The target is the UPF0235 protein HKO70_01645 from Acidimicrobiia.

Target sequence: MADPLRFEVRVRPRARSTSVGGTWGPADALVVSVTAPAVDGQGNRAVLKLLASALHVRPRQLSIASGAHHRSKVIELSDPPPGTRDRLEHLRVDPG

Starting nanobody, numbered sequentially along the chain: QVQLQESGGGLVQAGGSLRLSCAASGSISNIKRTGWYRQAPGKEREFVAGIFSTGRTSYADSVKGRFTISRDNAKNTVYLQMNSLKPEDTAVYYCAVILRRPDAEPGYYRSTPPYWGQGTQVTVSS

The predicted pose of the binder on its target:
């Protein structure tokens, strides 16, 4: 079992389309763009599903460690597969 | 425009060490991230290590614990210290820089495509 990985995300709500990529703020939080409002349970599930797809992991491996009611969230990925850090880095540098 | 000067490559025996340098010049005030990538013959270029302007670092799993990326802001130079080298580390190593571009909303940043260096050969003999 690999140690959990924590990383920051910034949710961009009411976007024209969904995406994962780019950064927000001085901590380079990973941007997750969603078409819906981003601060309720349905919004949180949509964010986790997008992240799971982008990171090639199962949605149940992801949880919100903090910030469930805020656009800025800390995500925890349990049992990250090999190469997950590379994929996360790629998403941060991808313009979208 | 950004110019990158890579150095420090060479031939080394397995188990040895090398330190690569990437000196950046030109329009460098908006650097978002500096990264090292490598490409062995017949393979795709792959990520090795990166350092964001914030100091956050990340490493490919294949080099974690052996390679260390660092930055000297006074010299605008990023280093890759490579320890415990293996023959499979043999490749041309490229430095790449990505700049920030502001998005329409404050605080969001898009990136430029990477600016690449010319590459430096690292050869690890068994």
């Amino acid at each position: 079992m690999a140690d959990p990985l924590r990383f920051e995300v910034r949710v961009r709500p009411r976007a024209r389309s969904t995406s994962v990529g780019g950064t927000w703020g001085p901590a380079d939080a990973l941007v997750v763009s969603v078409t819906a409002p981003a601060v309720d349970g349905q919004g949180n599930r949509a964010v986790l599903k997008l992240l799971a797809s982008a990171l090639h992991v199962r949605p149940r491996q992801l949880s919100i460690a903090s910030g469930a009611h805020h656009r800025s969230k800390v995500i925890e990925l349990s049992d990250p597969p090999p190469g997950t850090r590379d994929r996360l880095e790629h998403l941060r540098v991808d313009p979208g | 425009q950004v110019q990158l000067q890579e150095s420090g490559g060479g031939l080394v025996q397995a188990g040895g060490s090398l330190r690569l340098s990437c000196a950046a010049s030109g329009s460098i005030s908006n650097i978002k991230r500096t990264g090292w990538y490598r490409q062995a013959p017949g393979k795709e270029r792959e990520f090795v290590a990166g350092i964001f302007s914030t100091g956050r670092t990340s490493y490919a799993d294949s080099v974690k614990g052996r390679f260390t990326i660092s930055r000297d802001n006074a010299k605008n130079t990023v280093y890759l210290q490579m320890n415990s080298l293996k023959p499979e580390d043999t490749a041309v190593y490229y430095c790449a820089v990505i700049l920030r571009r502001p998005d329409a909303e404050p605080g969001y940043y898009r990136s430029t495509p990477p600016y690449w260096g010319q590459g430096t050969q690292v050869t690890v003999s068994s």

All structures and binding outcomes here are predictions from modeled interfaces, not measurements.

Trial 1 makes two changes to the starting nanobody, K32L in CDR1 and Y109Q in CDR3, and predicted affinity increases. The starting design cannot be placed reliably on the target, whereas this variant settles into a defined position. Its L32 rests against target D28, while Q109 pairs backbone to backbone with target T23 and hydrogen bonds to the main chain of target G25. Replacing a flexible, charged lysine with a compact hydrophobic residue may help CDR1 sit against the surface, but this trial cannot separate the two changes. The variant becomes the incumbent, the design to beat.

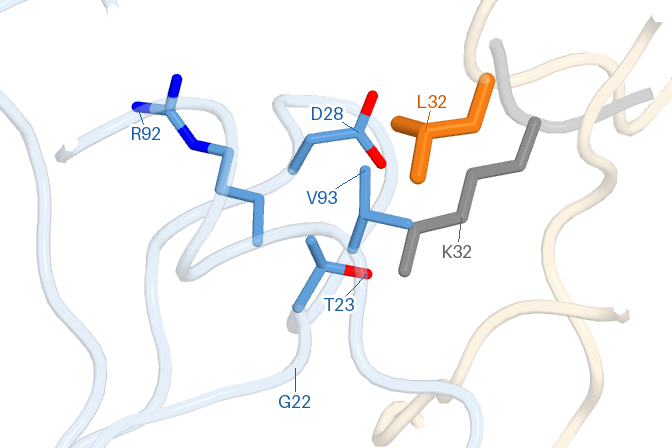
K32L near target T23, D28, R92 and V93, with the old side chain in gray, the new one in orange and the target's residues in blue. Throughout, dashed lines are the polar contacts of just the one model drawn; the text follows the consensus of the predictions, so the two can differ.

Trial 2 introduces R110E and S111D in CDR3, and the predicted effect is strongly negative. In the incumbent, R110 lies against target G96, and S111 touches target V93 and hydrogen bonds to the backbone of target D94. The variant has no dependable binding position. Both changes put negative charge beside the target's acidic D94, so repulsion is a plausible cause, though either change could be responsible.

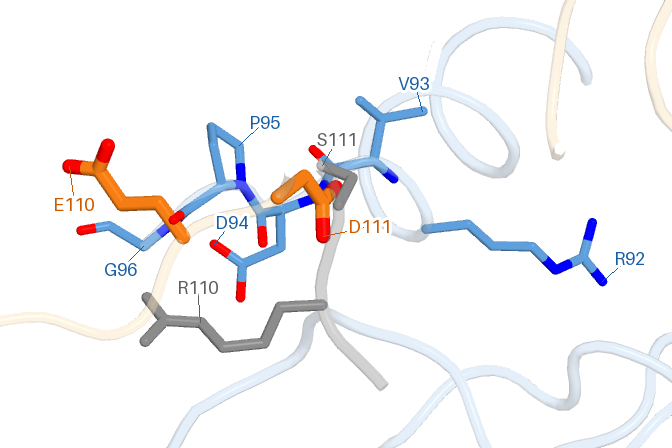
R110E and S111D overlaid on the incumbent's pose, beside target V93, D94, P95 and G96.

Trial 3 combines L32I in CDR1 with F52V in CDR2 and scores far below the incumbent. Binder L32 had been in contact with target D28, and binder F52 with E89 on the target's helix. After the changes, the model no longer finds a convincing complex. Both new residues remain hydrophobic, but they branch close to the backbone, and valine lacks the reach of a phenyl ring. Shape therefore seems to matter at one or both positions.

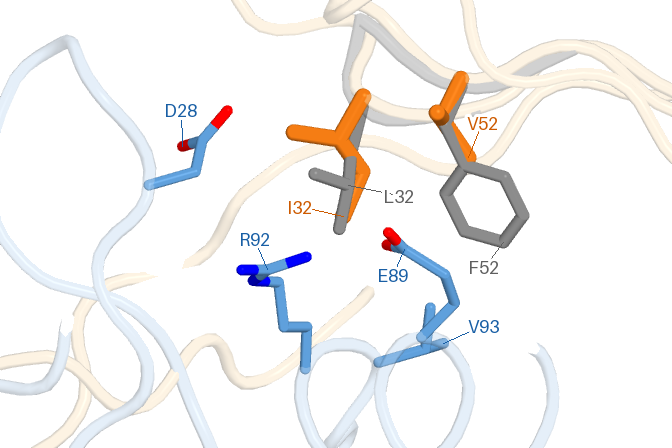
L32I and F52V superimposed on the incumbent's pose, with target D28, E89, R92 and V93.

Trial 4 tests G107L in CDR3, which is predicted to weaken binding. The incumbent's G107 makes a main-chain hydrogen bond with target G25, and with leucine there the placement of the nanobody becomes uncertain. Glycine allows backbone angles and close approaches that are harder for other residues, so leucine may make this stretch of the loop less comfortable, even if the bond itself does not require glycine.

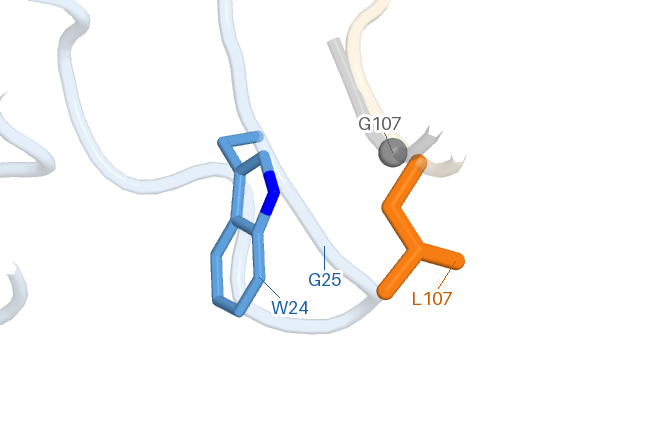
G107L next to target W24 and G25.

Trial 5 makes the CDR3 change R101P, and predicted affinity decreases sharply. Binder R101 hydrogen bonds to the backbone of target P95, whereas the proline variant adopts no reliable pose. Proline has no hydrogen to donate, and its ring restricts the main chain. The loss could thus reflect the missing bond, a distorted CDR3, or both.

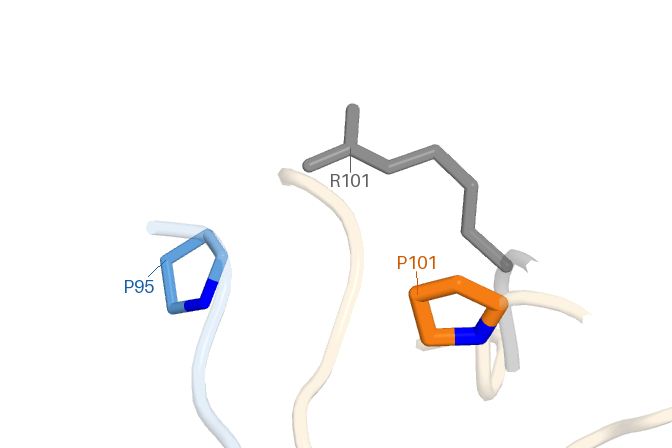
R101P laid onto the incumbent's pose, near target P95.

Trial 6 pairs F52N in CDR2 with G107V in CDR3 and underperforms in silico by a wide margin. Neither the contact of binder F52 with target E89 nor the backbone bond from binder G107 to target G25 can be followed into the variant, whose position is unresolved. Asparagine replaces a broad nonpolar ring with a small polar group, and valine stiffens a flexible point in the loop. Either could be costly, and the trial does not apportion the loss.

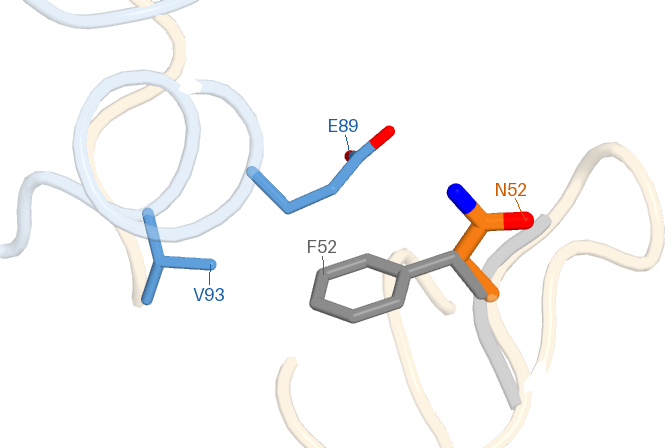
F52N overlaid on the incumbent's pose, with target E89 and V93.

Trial 7 brings in R56L in CDR2 and Y108L in CDR3, with a large negative predicted effect. Binder R56 had formed a salt bridge with target E89, although it also lay close to the like-charged target R92. Binder Y108 had nestled among target R10, R12, W24 and V31 and hydrogen bonded to the backbone of target V11. The double leucine variant does not dock convincingly. A site lined by arginines and a tryptophan generally suits a flat aromatic ring, which leucine cannot supply, but the loss at position 56 may also contribute.

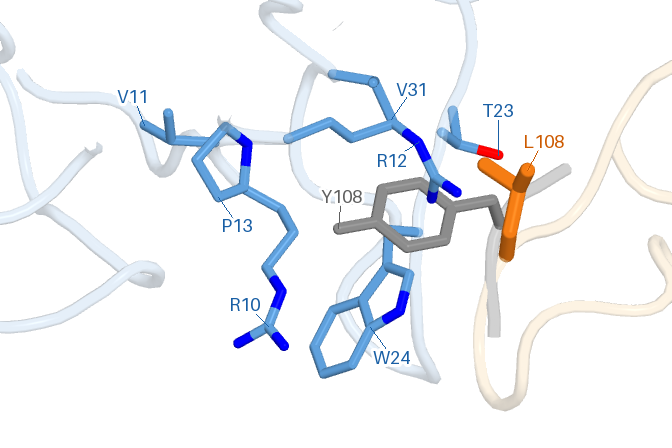
Y108L among target R10, V11, R12, W24 and V31.

Trial 8 changes two CDR3 residues, R101S and Y108K, and scores well below the incumbent. Again no trustworthy complex emerges. Serine is probably too short to reach the backbone of target P95 as R101 does. Lysine removes the ring at binder position 108 and brings a positive charge toward target R10 and R12. The result fits a preference for an aromatic residue there, without isolating it.

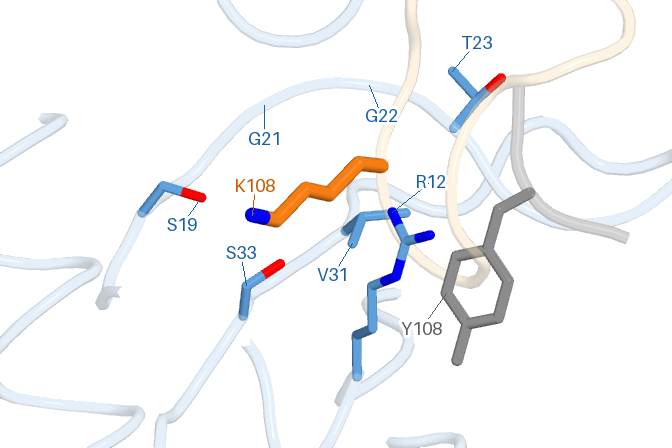
Y108K superimposed on the incumbent's pose, near target R12, T23 and V31.

Trial 9 makes the single CDR2 change R56Y, and predicted affinity increases substantially. The arginine had offered a salt bridge to target E89 at the price of sitting near target R92. Tyrosine instead lies along R85, D86 and E89 of the target's helix, hydrogen bonding to both the side chain and the backbone of D86. Its neighbors in the binder also engage more fully: F52 reaches target H90, and T54 contacts and hydrogen bonds to target E89. Binder S111 gives up its backbone pairing with target D94.

The likely explanation is that a neutral ring covers the helix better and removes the repulsion from target R92, more than repaying the lost salt bridge. R56Y is carried forward in the new incumbent.

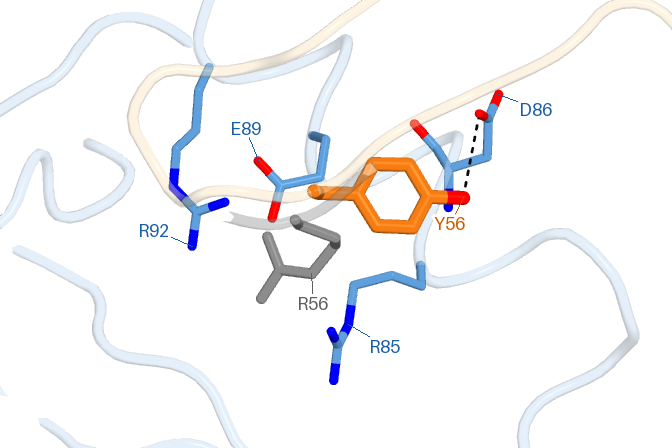
R56Y against target R85, D86, E89 and R92.

Trial 10 applies T54S in CDR2 and G107L in CDR3, and the predicted effect is negative. Serine keeps the hydrogen bond to target E89 but, lacking threonine's methyl group, no longer packs against it. This time L107 preserves the backbone bond with target G25 and adds contact with target W24. Elsewhere, hydrogen bonds from binder S53 to target D28 and from binder Y108 to target R10 disappear. Leucine can evidently be accommodated at 107, perhaps by shifting its surroundings, yet neither trial containing it shows a benefit.

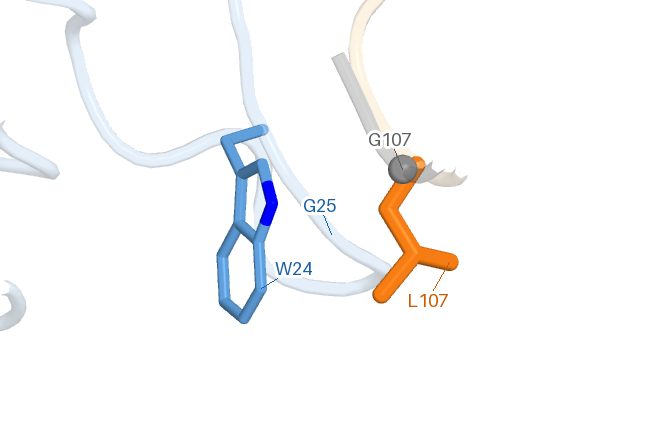
G107L beside target W24 and G25.

Trial 11, with T54A in CDR2 and D103G in CDR3, is predicted to weaken binding. Binder T54 had both touched and hydrogen bonded to target E89, and binder D103 had formed a salt bridge with target R12. Neither replacement keeps a lasting contact. Binder F52 also leaves target H90, and Y56 loses some of its hold on target D86. CDR3 picks up interactions with target D94 and P95 through R101, R110 and S111, but these apparently do not make up for the losses at the helix and at target R12.

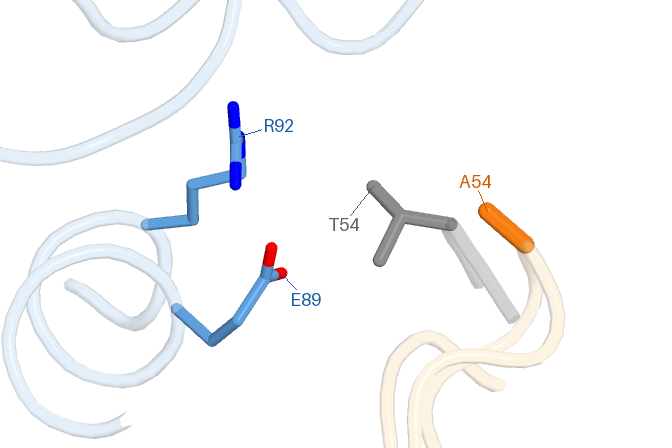
T54A near target E89 and R92.

Trial 12 tests Y108F alone in CDR3, and predicted affinity is essentially unchanged. Removing the hydroxyl removes the hydrogen bonds to target R10 and the backbone of target V11, while the ring stays seated among target R10, R12, W24 and V31. Binder S111 also slips away from target V93. The ring therefore appears to do the useful work at this position, with the hydroxyl adding little on balance. The incumbent keeps Y108.

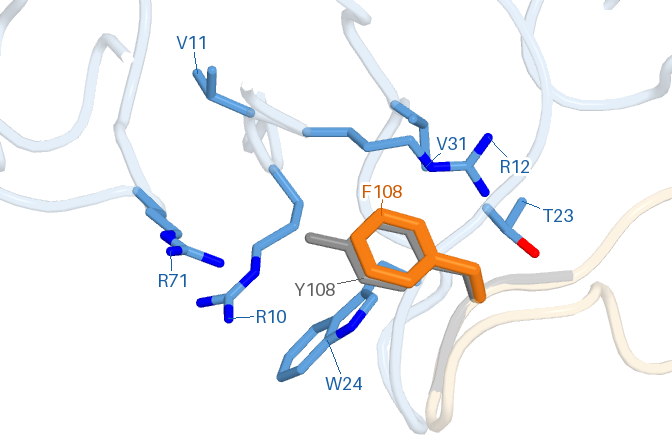
Y108F surrounded by target R10, V11, R12, W24 and V31.

Trial 13 places D103N and T112Y in CDR3 and scores below the incumbent. Asparagine is close to aspartate in size but uncharged, and the salt bridge with target R12 dwindles to a glancing contact. Tyrosine at binder position 112 only grazes target P95, just as threonine did. Binder S53 loses its bond to target D28, and S111 its contact with target V93. Together with trial 11, this suggests that the negative charge at 103 is useful, although both trials include a second change.

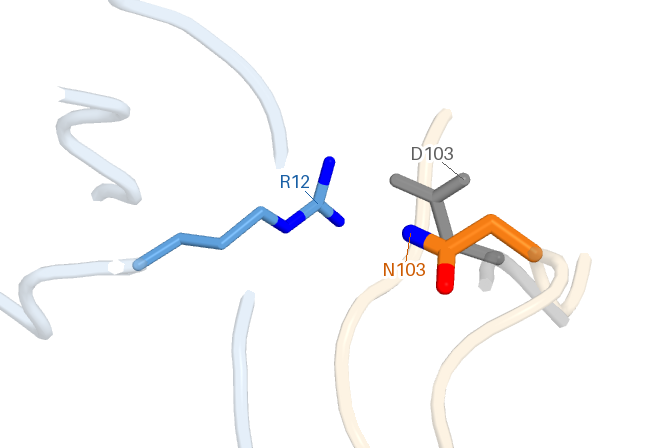
D103N facing target R12.

Trial 14 combines L32Y in CDR1 with F52N in CDR2, and predicted affinity falls steeply. In the incumbent, both binder residues meet target V93, and F52 extends over target E89 and H90 as well. The variant cannot be positioned with confidence. Tyrosine may be too bulky for the space that leucine fills, and asparagine cannot replace the phenyl ring's nonpolar surface. Every variant lacking F52 has fared badly in the predictions, though always with another change alongside.

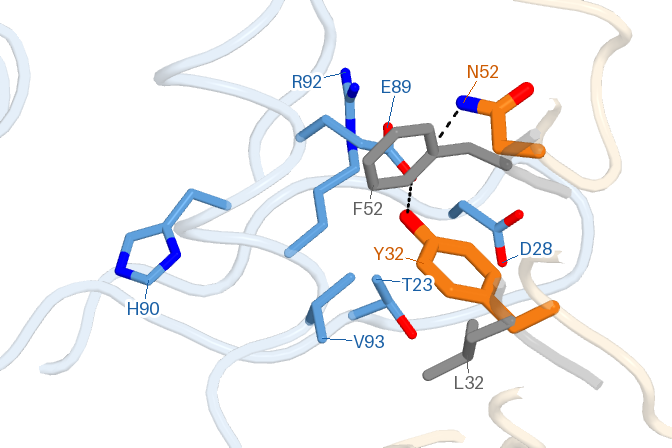
L32Y and F52N with target D28, E89, H90, R92 and V93.

Trial 15 joins Y108F and Q109Y in CDR3 and outperforms the incumbent in silico. As before, F108 keeps the ring contacts and sheds the hydroxyl's bonds. Y109 retains the backbone pairing with target T23 but loses the additional hydrogen bond that glutamine made to it. Binder R101 regains the backbone of target P95 and R110 settles against target G21 and P95, while binder S58 loses a bond to target D86.

Since Y108F alone is neutral, the gain probably comes from Q109Y or from the pairing, perhaps through better seating of the loop. The direct contacts of Y109 do not explain it. Tyrosine is also the starting residue here, which suggests that K32L was the helpful change in trial 1. Both Y108F and Q109Y pass into the new incumbent.

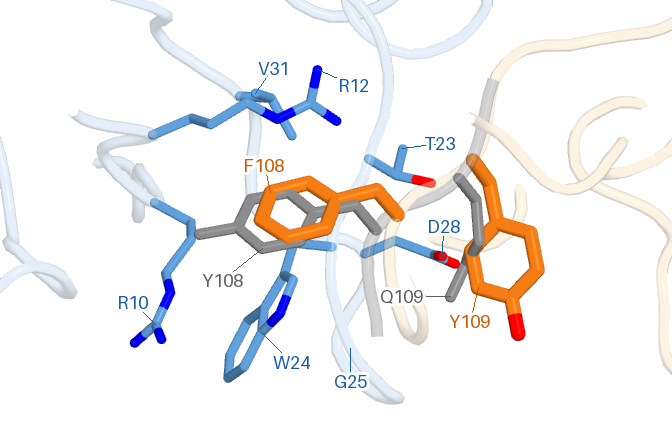
Y108F and Q109Y near target R10, R12, T23, W24 and V31.

Trial 16 makes T34M in CDR1 and F108G in CDR3, and is predicted to weaken binding greatly. Binder position 34 has no sustained contact with the target as either threonine or methionine. Glycine at 108 vacates the site formed by target R10, R12, W24 and V31 and merely brushes target T23 and W24. Binder R110 also loses touch with target G21. The missing ring is the likelier cause, though an indirect effect of methionine cannot be excluded.

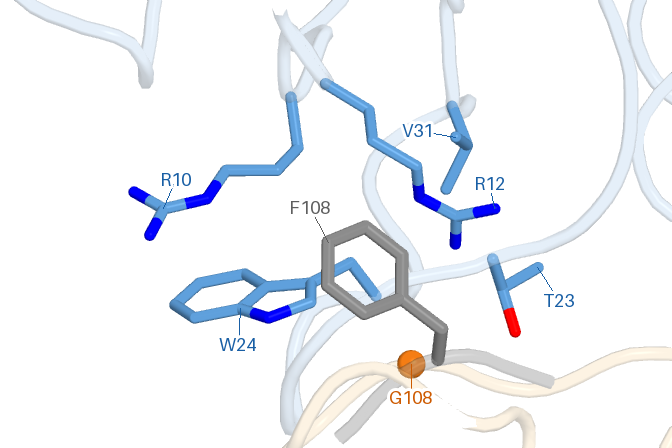
F108G with target R10, R12, T23, W24 and V31.

The best design overall is that of trial 15, which differs from the start by K32L, R56Y and Y108F. It scores far above the starting nanobody and has a confidently modeled interface.

Final sequence: QVQLQESGGGLVQAGGSLRLSCAASGSISNILRTGWYRQAPGKEREFVAGIFSTGYTSYADSVKGRFTISRDNAKNTVYLQMNSLKPEDTAVYYCAVILRRPDAEPGFYRSTPPYWGQGTQVTVSS

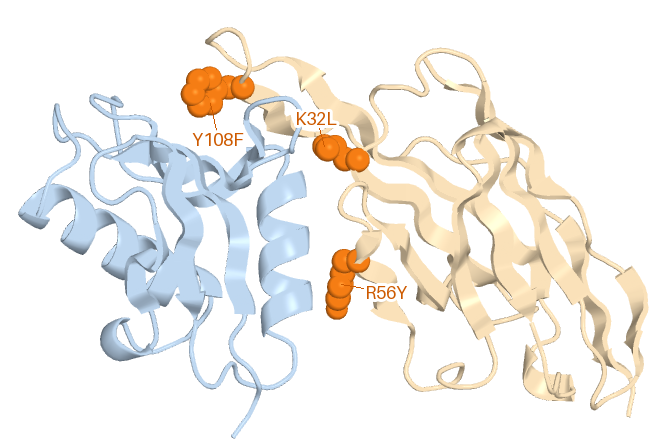
The final complex, with the target in pale blue, the binder in pale orange and the side chains that differ from the start as orange spheres.

The predictions favor a binder that covers two areas of this target. On the helix, they favor neutral side chains with broad packing surfaces: leucine at binder position 32 against target V93, phenylalanine at 52 across target E89, H90 and V93, and tyrosine at 56 along target R85, D86 and E89. Threonine at 54 adds both packing and a hydrogen bond to target E89. On the target's strands, they favor an aromatic ring at binder position 108, either phenylalanine or tyrosine, set among target R10, R12, W24 and V31. Binder G107 and Y109 flank it with backbone bonds to target G25 and T23.

Complementary charges surround these areas in the model. Binder D103 and E105 pair with target R12, R100 with target D28, and R110 with target D94, while R101 and S111 bond to the target's backbone at P95 and V93. The changes to avoid, with the caveat that many were tested only in pairs, are losing the ring at binder position 52 or 108, reshaping L32, adding bulk at 107, putting proline at 101, removing the charge at 103, and placing acids at 110 and 111. At 56, the predictions prefer tyrosine's coverage of the helix to a salt bridge that brings arginine close to target R92.